User: A phenylalanine sits beside a proline on a loop of this target, a gamma-glutamylcyclotransferase family protein from Spongiibacter. The binder is a 76-residue minibinder.

Target: MGRGFSYESTNTTNVGVYGTLKRGFHNHNLLGSSPQIDDGWIRGLSLYDLGPFPGARRASYESLIYVEVYAVSPSTLQALDELEGFLPNQPESSLYIRELLFLESGPSCWVYLYNQSIEGAQAIVEGVWPN

Starting binder: MSLEERLAELLRELSEAFGESASAEVSDKEAVIRIRRHSDGSELVQEMKASSLEEAYRVAIRRAKALLRHAGYEVE

Predicted structure:
Amino acid sequence: MGRGFSYESTNTTNVGVYGTLKRGFHNHNLLGSSPQIDDGWIRGLSLYDLGPFPGARRASYESLIYVEVYAVSPSTLQALDELEGFLPNQPESSLYIRELLFLESGPSCWVYLYNQSIEGAQAIVEGVWPN
Amino acid sequence: MSLEERLAELLRELSEAFGESASAEVSDKEAVIRIRRHSDGSELVQEMKASSLEEAYRVAIRRAKALLRHAGYEVE
Repeated sequence: MGRGFSYESTNTTNVGVYGTLKRGFHNHNLLGSSPQIDDGWIRGLSLYDLGPFPGARRASYESLIYVEVYAVSPSTLQALDELEGFLPNQPESSLYIRELLFLESGPSCWVYLYNQSIEGAQAIVEGVWPN
Repeated sequence: MSLEERLAELLRELSEAFGESASAEVSDKEAVIRIRRHSDGSELVQEMKASSLEEAYRVAIRRAKALLRHAGYEVE
């Protein structure tokens, strides 16, 4: 009788990505086999052009950015933290920091916000990093 | 190679990846990396606190690698 087999799948973290980790972008492979489980808009963020990659920052209520949401394993989350330059012992010096935010549709996800100066960076008004 | 030599190597790679020039100022209190972009001459600035000169070099190296990886470069 093979019915009823299941395994624990509760060991994932939902991460919203908006830049080079998106489908079709050069860092997407770091997500490995992580499934995309959602996508949508997050209010109160603005996207900035940093050159070869973007950075999101808290902004006015009217600003929106678009994210793809992936359910990632602990080891994938660690790899993402390393890519994003998260320094757990020096949070003020991190390249990006993770914050728990909500899609307009309601669900939450962790999003990497750029944590260095955006002086001189151009805003991407559409809130979508172009391919 | 020394930490200083490694950082210099990474700064050259950052210059190719982002723009016209990348430089660093390293002290026993912090490291600062500046990258001038070709497209408009603006600077991306990275500031990292440190408690020693050795730590400052190490955090600068780690940051330079993160920037390169974000830009799509493979870095050891």

What kind of evidence do we have?

Advisor: All structures and binding effects here are model predictions, and experiments might show otherwise. Each trial edits the binder and compares it with the parent, the best design so far.

User: Do Phe18 to Leu and His70 to Phe make the binder stickier?

Advisor: No, it is predicted to be far less sticky. On the first helix, Leu18 keeps target Pro52 but loses Phe53. On the second, Phe70 still packs but cannot make histidine's hydrogen bonds to target Glu84 and the Leu83 backbone. Either loss could matter.

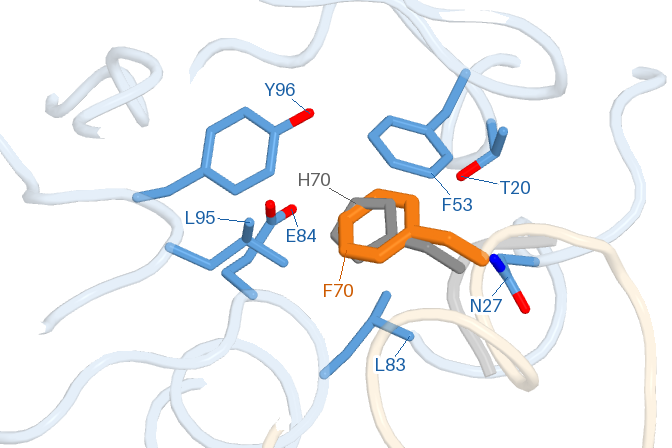
His70 to Phe near target Phe53, Leu83 and Glu84, with the old side chain gray, the new orange and the target blue. Here and below, any dashes link polar atoms that lie close in one sampled model; only those that persist from model to model count as bonds in the text.

User: With Arg37 to Glu and Ala71 to Leu, variant and parent bind about equally. True or false?

Advisor: True, as modelled. Strand residue 37 loses its hydrogen bond to the target's Asp49 backbone. Leu71, on the second helix, adds target Phe53 to its Pro52 contact, but binder Phe18 loses Phe53, suggesting a mere trade.

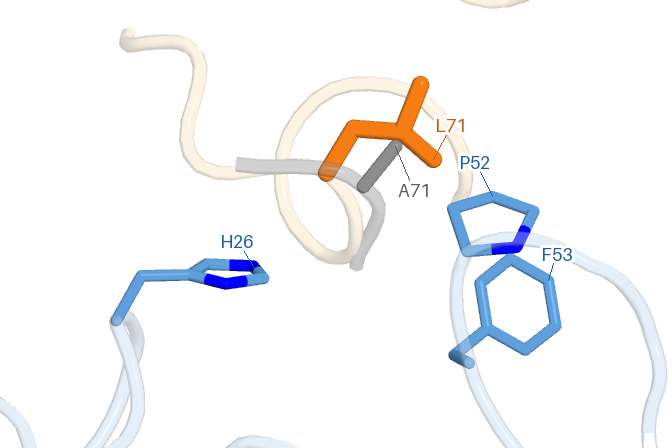
Ala71 to Leu near target His26, Pro52 and Phe53.

User: Suppose we introduce Leu44 to Asp and Arg69 to Ala. What happens?

Advisor: Binding would probably weaken. On the third strand, Asp44 exchanges packing against target Leu50 for a hydrogen bond to Tyr114. On the second helix, Ala69 gives up a salt bridge to target Glu82.

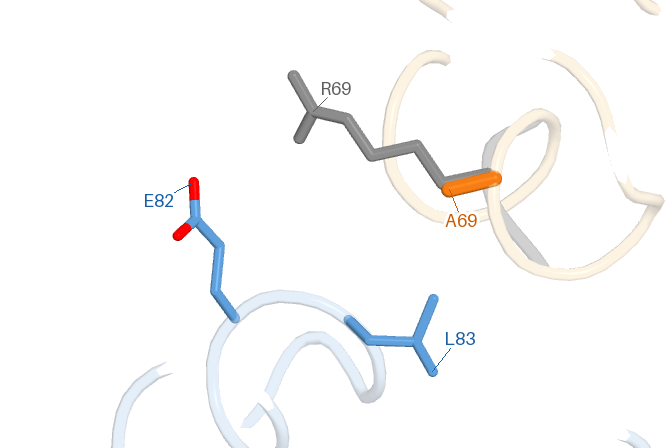
Arg69 to Ala near target Glu82 and Leu83.

User: Do Gln46 to Ile and Ala71 to Ile make a weaker binder?

Advisor: Yes, much weaker in the prediction. Strand residue 46 gains packing on target Leu95 but loses its hydrogen bond to Tyr114, while Ile71 reaches target Phe53 and His26. The extra hydrophobic contact apparently does not compensate.

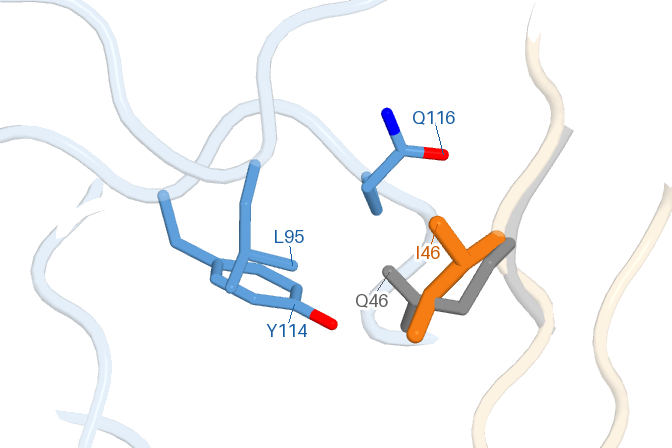
Gln46 to Ile near target Leu95, Tyr114 and Gln116.

User: How do Gln46 to Asn and Val59 to Gln fare?

Advisor: They are predicted to fare better, and this becomes the parent. The shorter amide at 46 retains its contacts with target Tyr114 and Gln116. On the second helix, Gln59 hydrogen-bonds to target Gln90, which valine only grazes. That bond may help, though neither edit is tested alone.

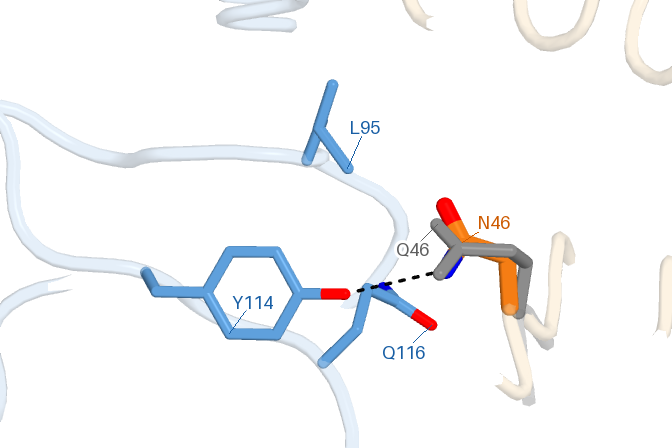
Gln46 to Asn near target Tyr114 and Gln116.

User: Are Phe18 to His and Gln59 to Lys beneficial, detrimental or neutral?

Advisor: Detrimental, by prediction. His18 touches target Pro52 without Phe53, and Lys59 forfeits the bond to target Gln90. Binder Arg37 also loses its backbone bond to target Asp49.

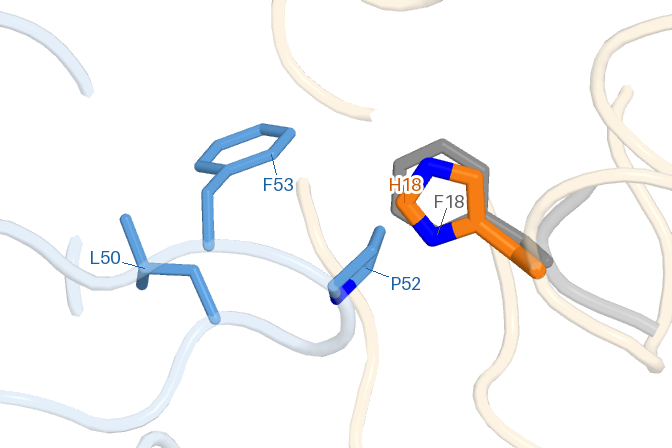
Phe18 to His near target Pro52 and Phe53.

User: Do Arg37 to Val and Gly72 to Leu make it stickier?

Advisor: No, far less sticky in the model. Val37 loses the hydrogen bond and salt bridge to target Asp49. Leu72, in the loop after the second helix, loses glycine's backbone bond to target His26. Since Glu37 is tolerated earlier, position 72 is the likelier cause.

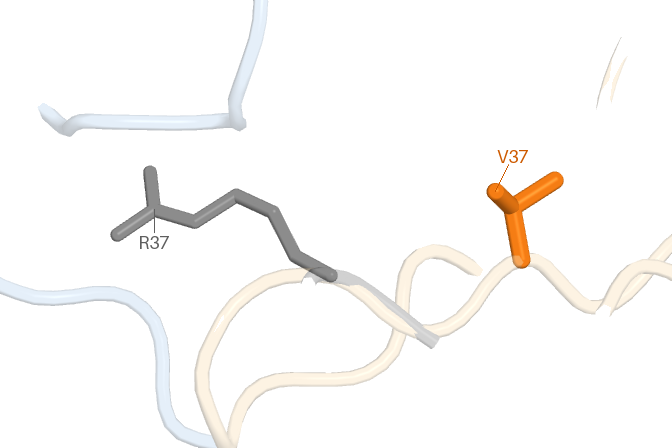
Arg37 to Val, with the old binder laid onto the new pose and no target residue close enough to draw.

User: Arg37 to Gln with Leu44 to Lys binds about like the parent. True or false?

Advisor: True, computationally. Gln37 bonds to the target's Gly51 backbone instead of Asp49. Lys44 still packs against target Leu50, presumably through its long carbon chain, although binder Asn46 loses its bond to target Tyr114.

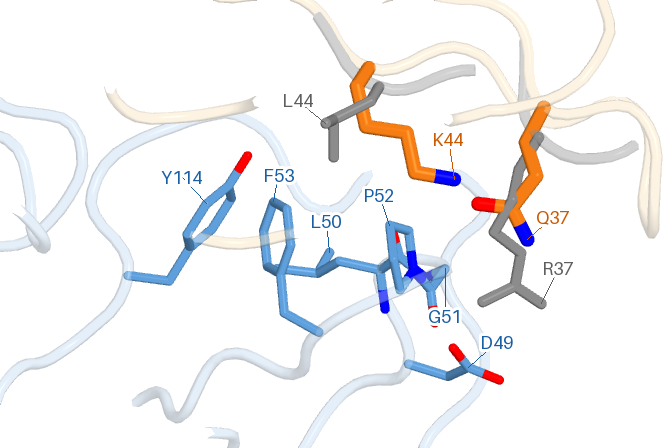
Arg37 to Gln and Leu44 to Lys near target Asp49, Leu50 and Gly51.

User: What would Phe18 to His and Met48 to Val do?

Advisor: Probably little to binding, so the parent stays. This time His18 packs on both target Pro52 and Phe53, so another flat ring may serve. Strand residue Val48 rests against target Ser93, which methionine only brushes.

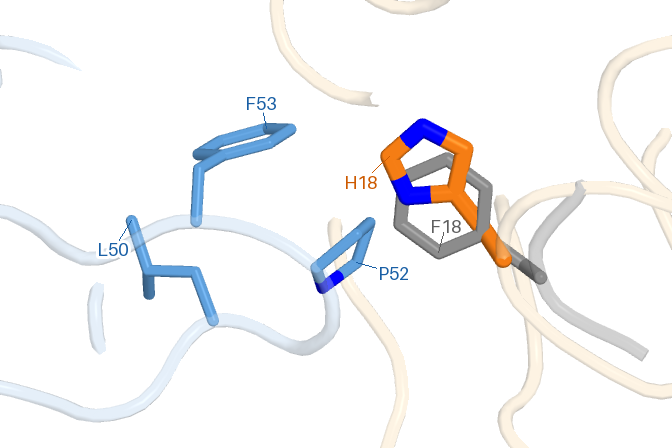
Phe18 to His near target Leu50, Pro52 and Phe53.

User: Is binding weaker with Leu67 to Gln and Gly72 to Leu?

Advisor: Yes, it is predicted to be far weaker. No reliable bound arrangement emerges, so the new contacts are unknown. In the parent, Leu67 on the second helix packs against target Phe53 and Leu95, a greasy patch that plausibly disfavors an amide. Replacing Gly72 could also be responsible.

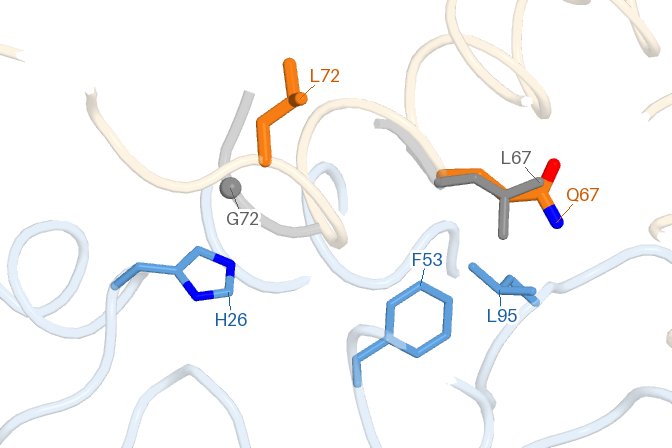
Leu67 to Gln and Gly72 to Leu near target His26, Phe53 and Leu95.

User: How does Met48 to Val with Ala66 to Val compare?

Advisor: It fares better in the model and becomes the parent. Val48 again meets target Ser93. On the second helix, Val66 packs against target Gly85, where alanine only skims nearby residues. Filling that space may help, but Val66 is never tested alone.

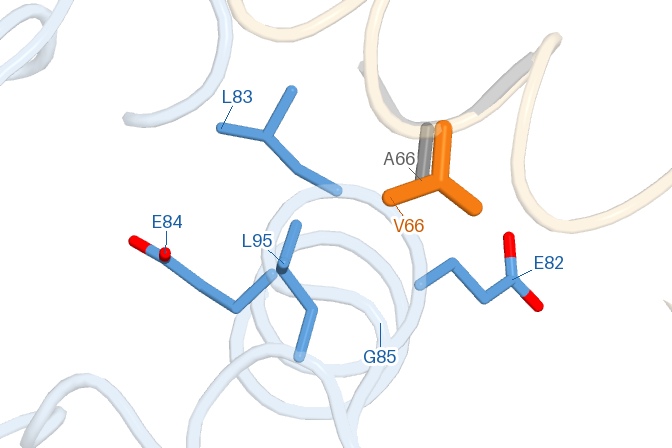
Ala66 to Val near target Leu83, Gly85 and Leu95.

User: Which label suits Arg63 to Lys and Ala71 to Ser: beneficial, detrimental or neutral?

Advisor: Strongly detrimental, as computed. On the second helix, Lys63 keeps arginine's bond to the target's Ser93 backbone but loses packing on Leu95, so charge alone may not suffice. Ser71 still touches target Pro52. Elsewhere, binder Lys49 and Arg69 lose their backbone bonds to the target.

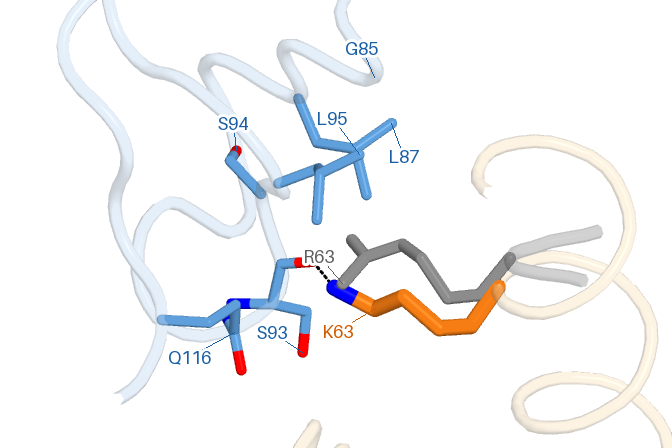
Arg63 to Lys near target Ser93 and Leu95.

User: Is it stickier with Leu44 to Asp and Val48 to Ile?

Advisor: No, predicted stickiness falls. Ile48 keeps target Ser93, and residue 44 hardly reaches target Leu50 before or after. Binder Asn46 loses its bond to target Tyr114, but that also happens harmlessly with Lys44, so the contacts leave this unexplained.

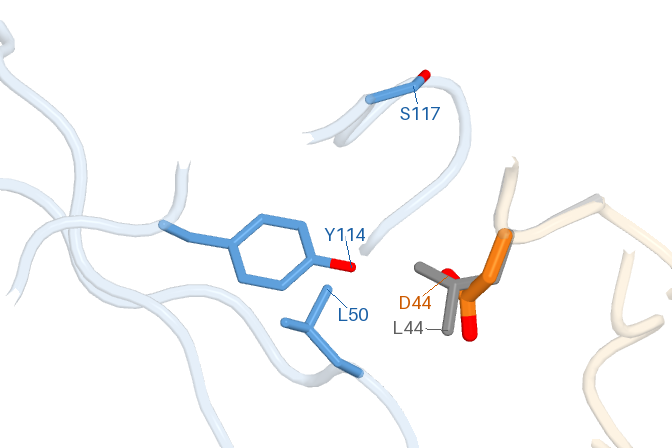
Leu44 to Asp near target Leu50 and Tyr114.

User: Phe18 to Lys with Ala71 to Ile matches the parent. True or false?

Advisor: False; it is expected to bind worse. Lys18 loses target Phe53 and only grazes Pro52. Ile71 packs on both and adds a backbone bond to target His26, yet apparently cannot replace the ring.

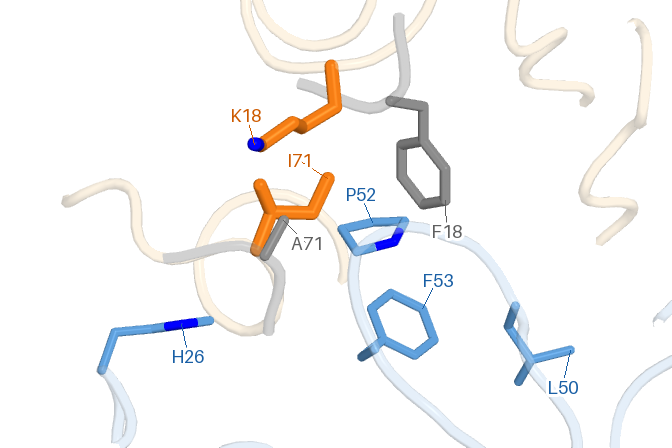
Ala71 to Ile and Phe18 to Lys near target His26, Pro52 and Phe53.

User: Suppose we make Val48 to Lys and Lys49 to Ile?

Advisor: Binding would probably weaken greatly. Lys48 bonds to the target's Ser93 backbone, but its strand neighbor Ile49 loses backbone bonds to target Gln90 and Ser93. Binder Val66 also leaves target Gly85, suggesting a shifted fit.

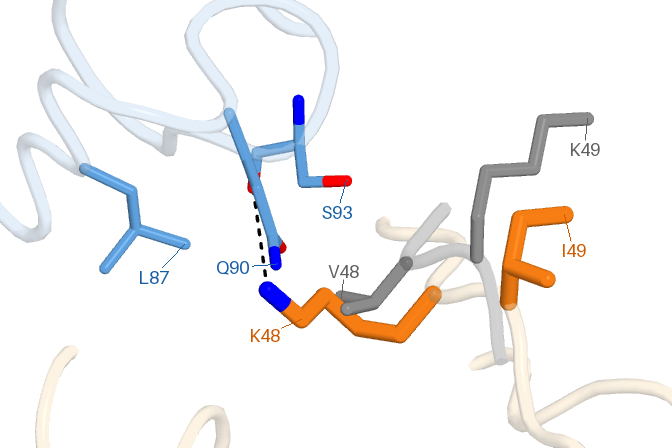
Lys49 to Ile and Val48 to Lys near target Gln90 and Ser93.

User: Do Ala17 to Ile and Gly72 to Tyr weaken it?

Advisor: Yes, predicted binding is far weaker. Ile17, on the first helix, gains packing on target Pro52, and Tyr72 keeps the backbone bond to target His26. Those contacts don't explain the drop; perhaps the loop needs a backbone shape that glycine adopts most easily.

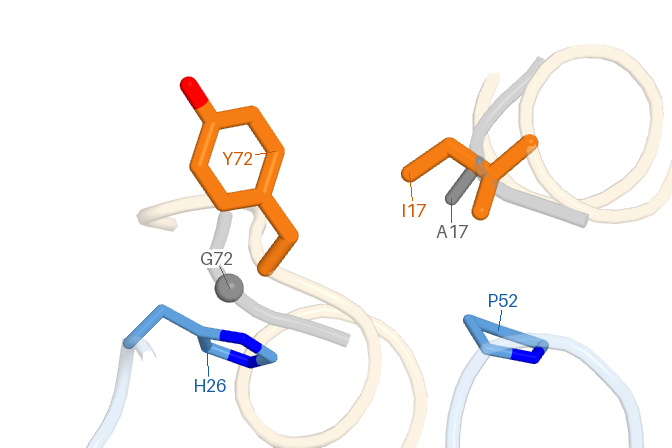
Gly72 to Tyr and Ala17 to Ile near target His26 and Pro52.

User: How do Ser42 to Thr and His70 to Ala fare?

Advisor: Worse, in the prediction. Strand residue 42 just brushes target Gly120 either way. Ala70 keeps its backbone bonds and target Phe53, but loses packing on Leu83, Glu84 and Tyr96 and the Glu84 hydrogen bond, making it the likelier cause.

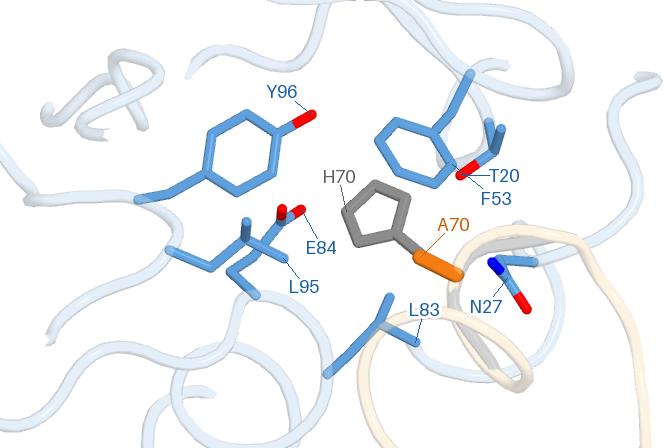
His70 to Ala near target Leu83, Glu84 and Tyr96.

User: Beneficial, detrimental or neutral: Arg37 to Pro and Leu44 to Trp?

Advisor: Strongly detrimental, as modelled. Trp44 gains packing on target Leu50, Gly51 and Ala121, while binder Asn46 loses its bond to target Tyr114. Pro37 removes only glancing contacts, but proline lacks a backbone NH and may disrupt the strand.

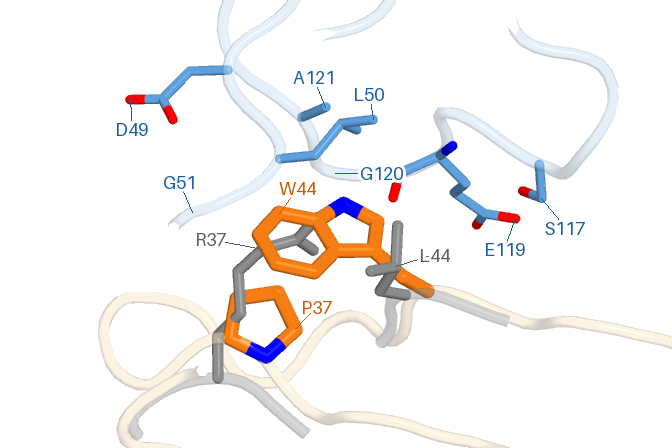
Leu44 to Trp and Arg37 to Pro near target Leu50, Gly51 and Ala121.

User: Which design is best overall, and what does this target want?

Advisor: The best carries Gln46 to Asn, Met48 to Val, Val59 to Gln and Ala66 to Val. It is predicted to bind far better than the start, with a confidently modelled interface.

Final binder: MSLEERLAELLRELSEAFGESASAEVSDKEAVIRIRRHSDGSELVNEVKASSLEEAYRQAIRRAKVLLRHAGYEVE

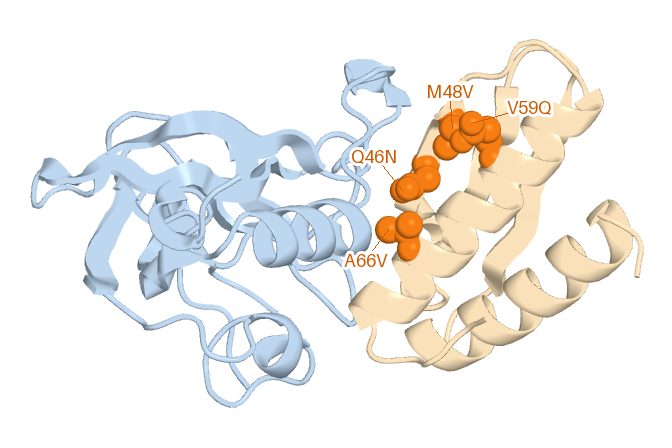
The final complex, target pale blue and binder pale orange, with changed side chains as orange spheres.

Advisor: The predictions favor a ring at binder position 18 and leucine at 67 against target Phe53, with His70 both packing and hydrogen-bonding at target Glu84. They favor Arg63 against target Ser93 and Leu95, and valines at 48 and 66. Along the binder's third strand, they favor a small amide at 46 for target Tyr114, and backbone bonds from Glu47 to target Gln116 and from Lys49 to target Gln90 and Ser93. Gln59 stays, though its bond is not evident in the final model.

Binder position 37 tolerates some polar replacements, and enlarging Ala71 brings no evident gain. Because edits come in pairs, individual blame is uncertain, but the predictions argue against replacing Gly72 or His70, aspartate at 44, and proline at 37.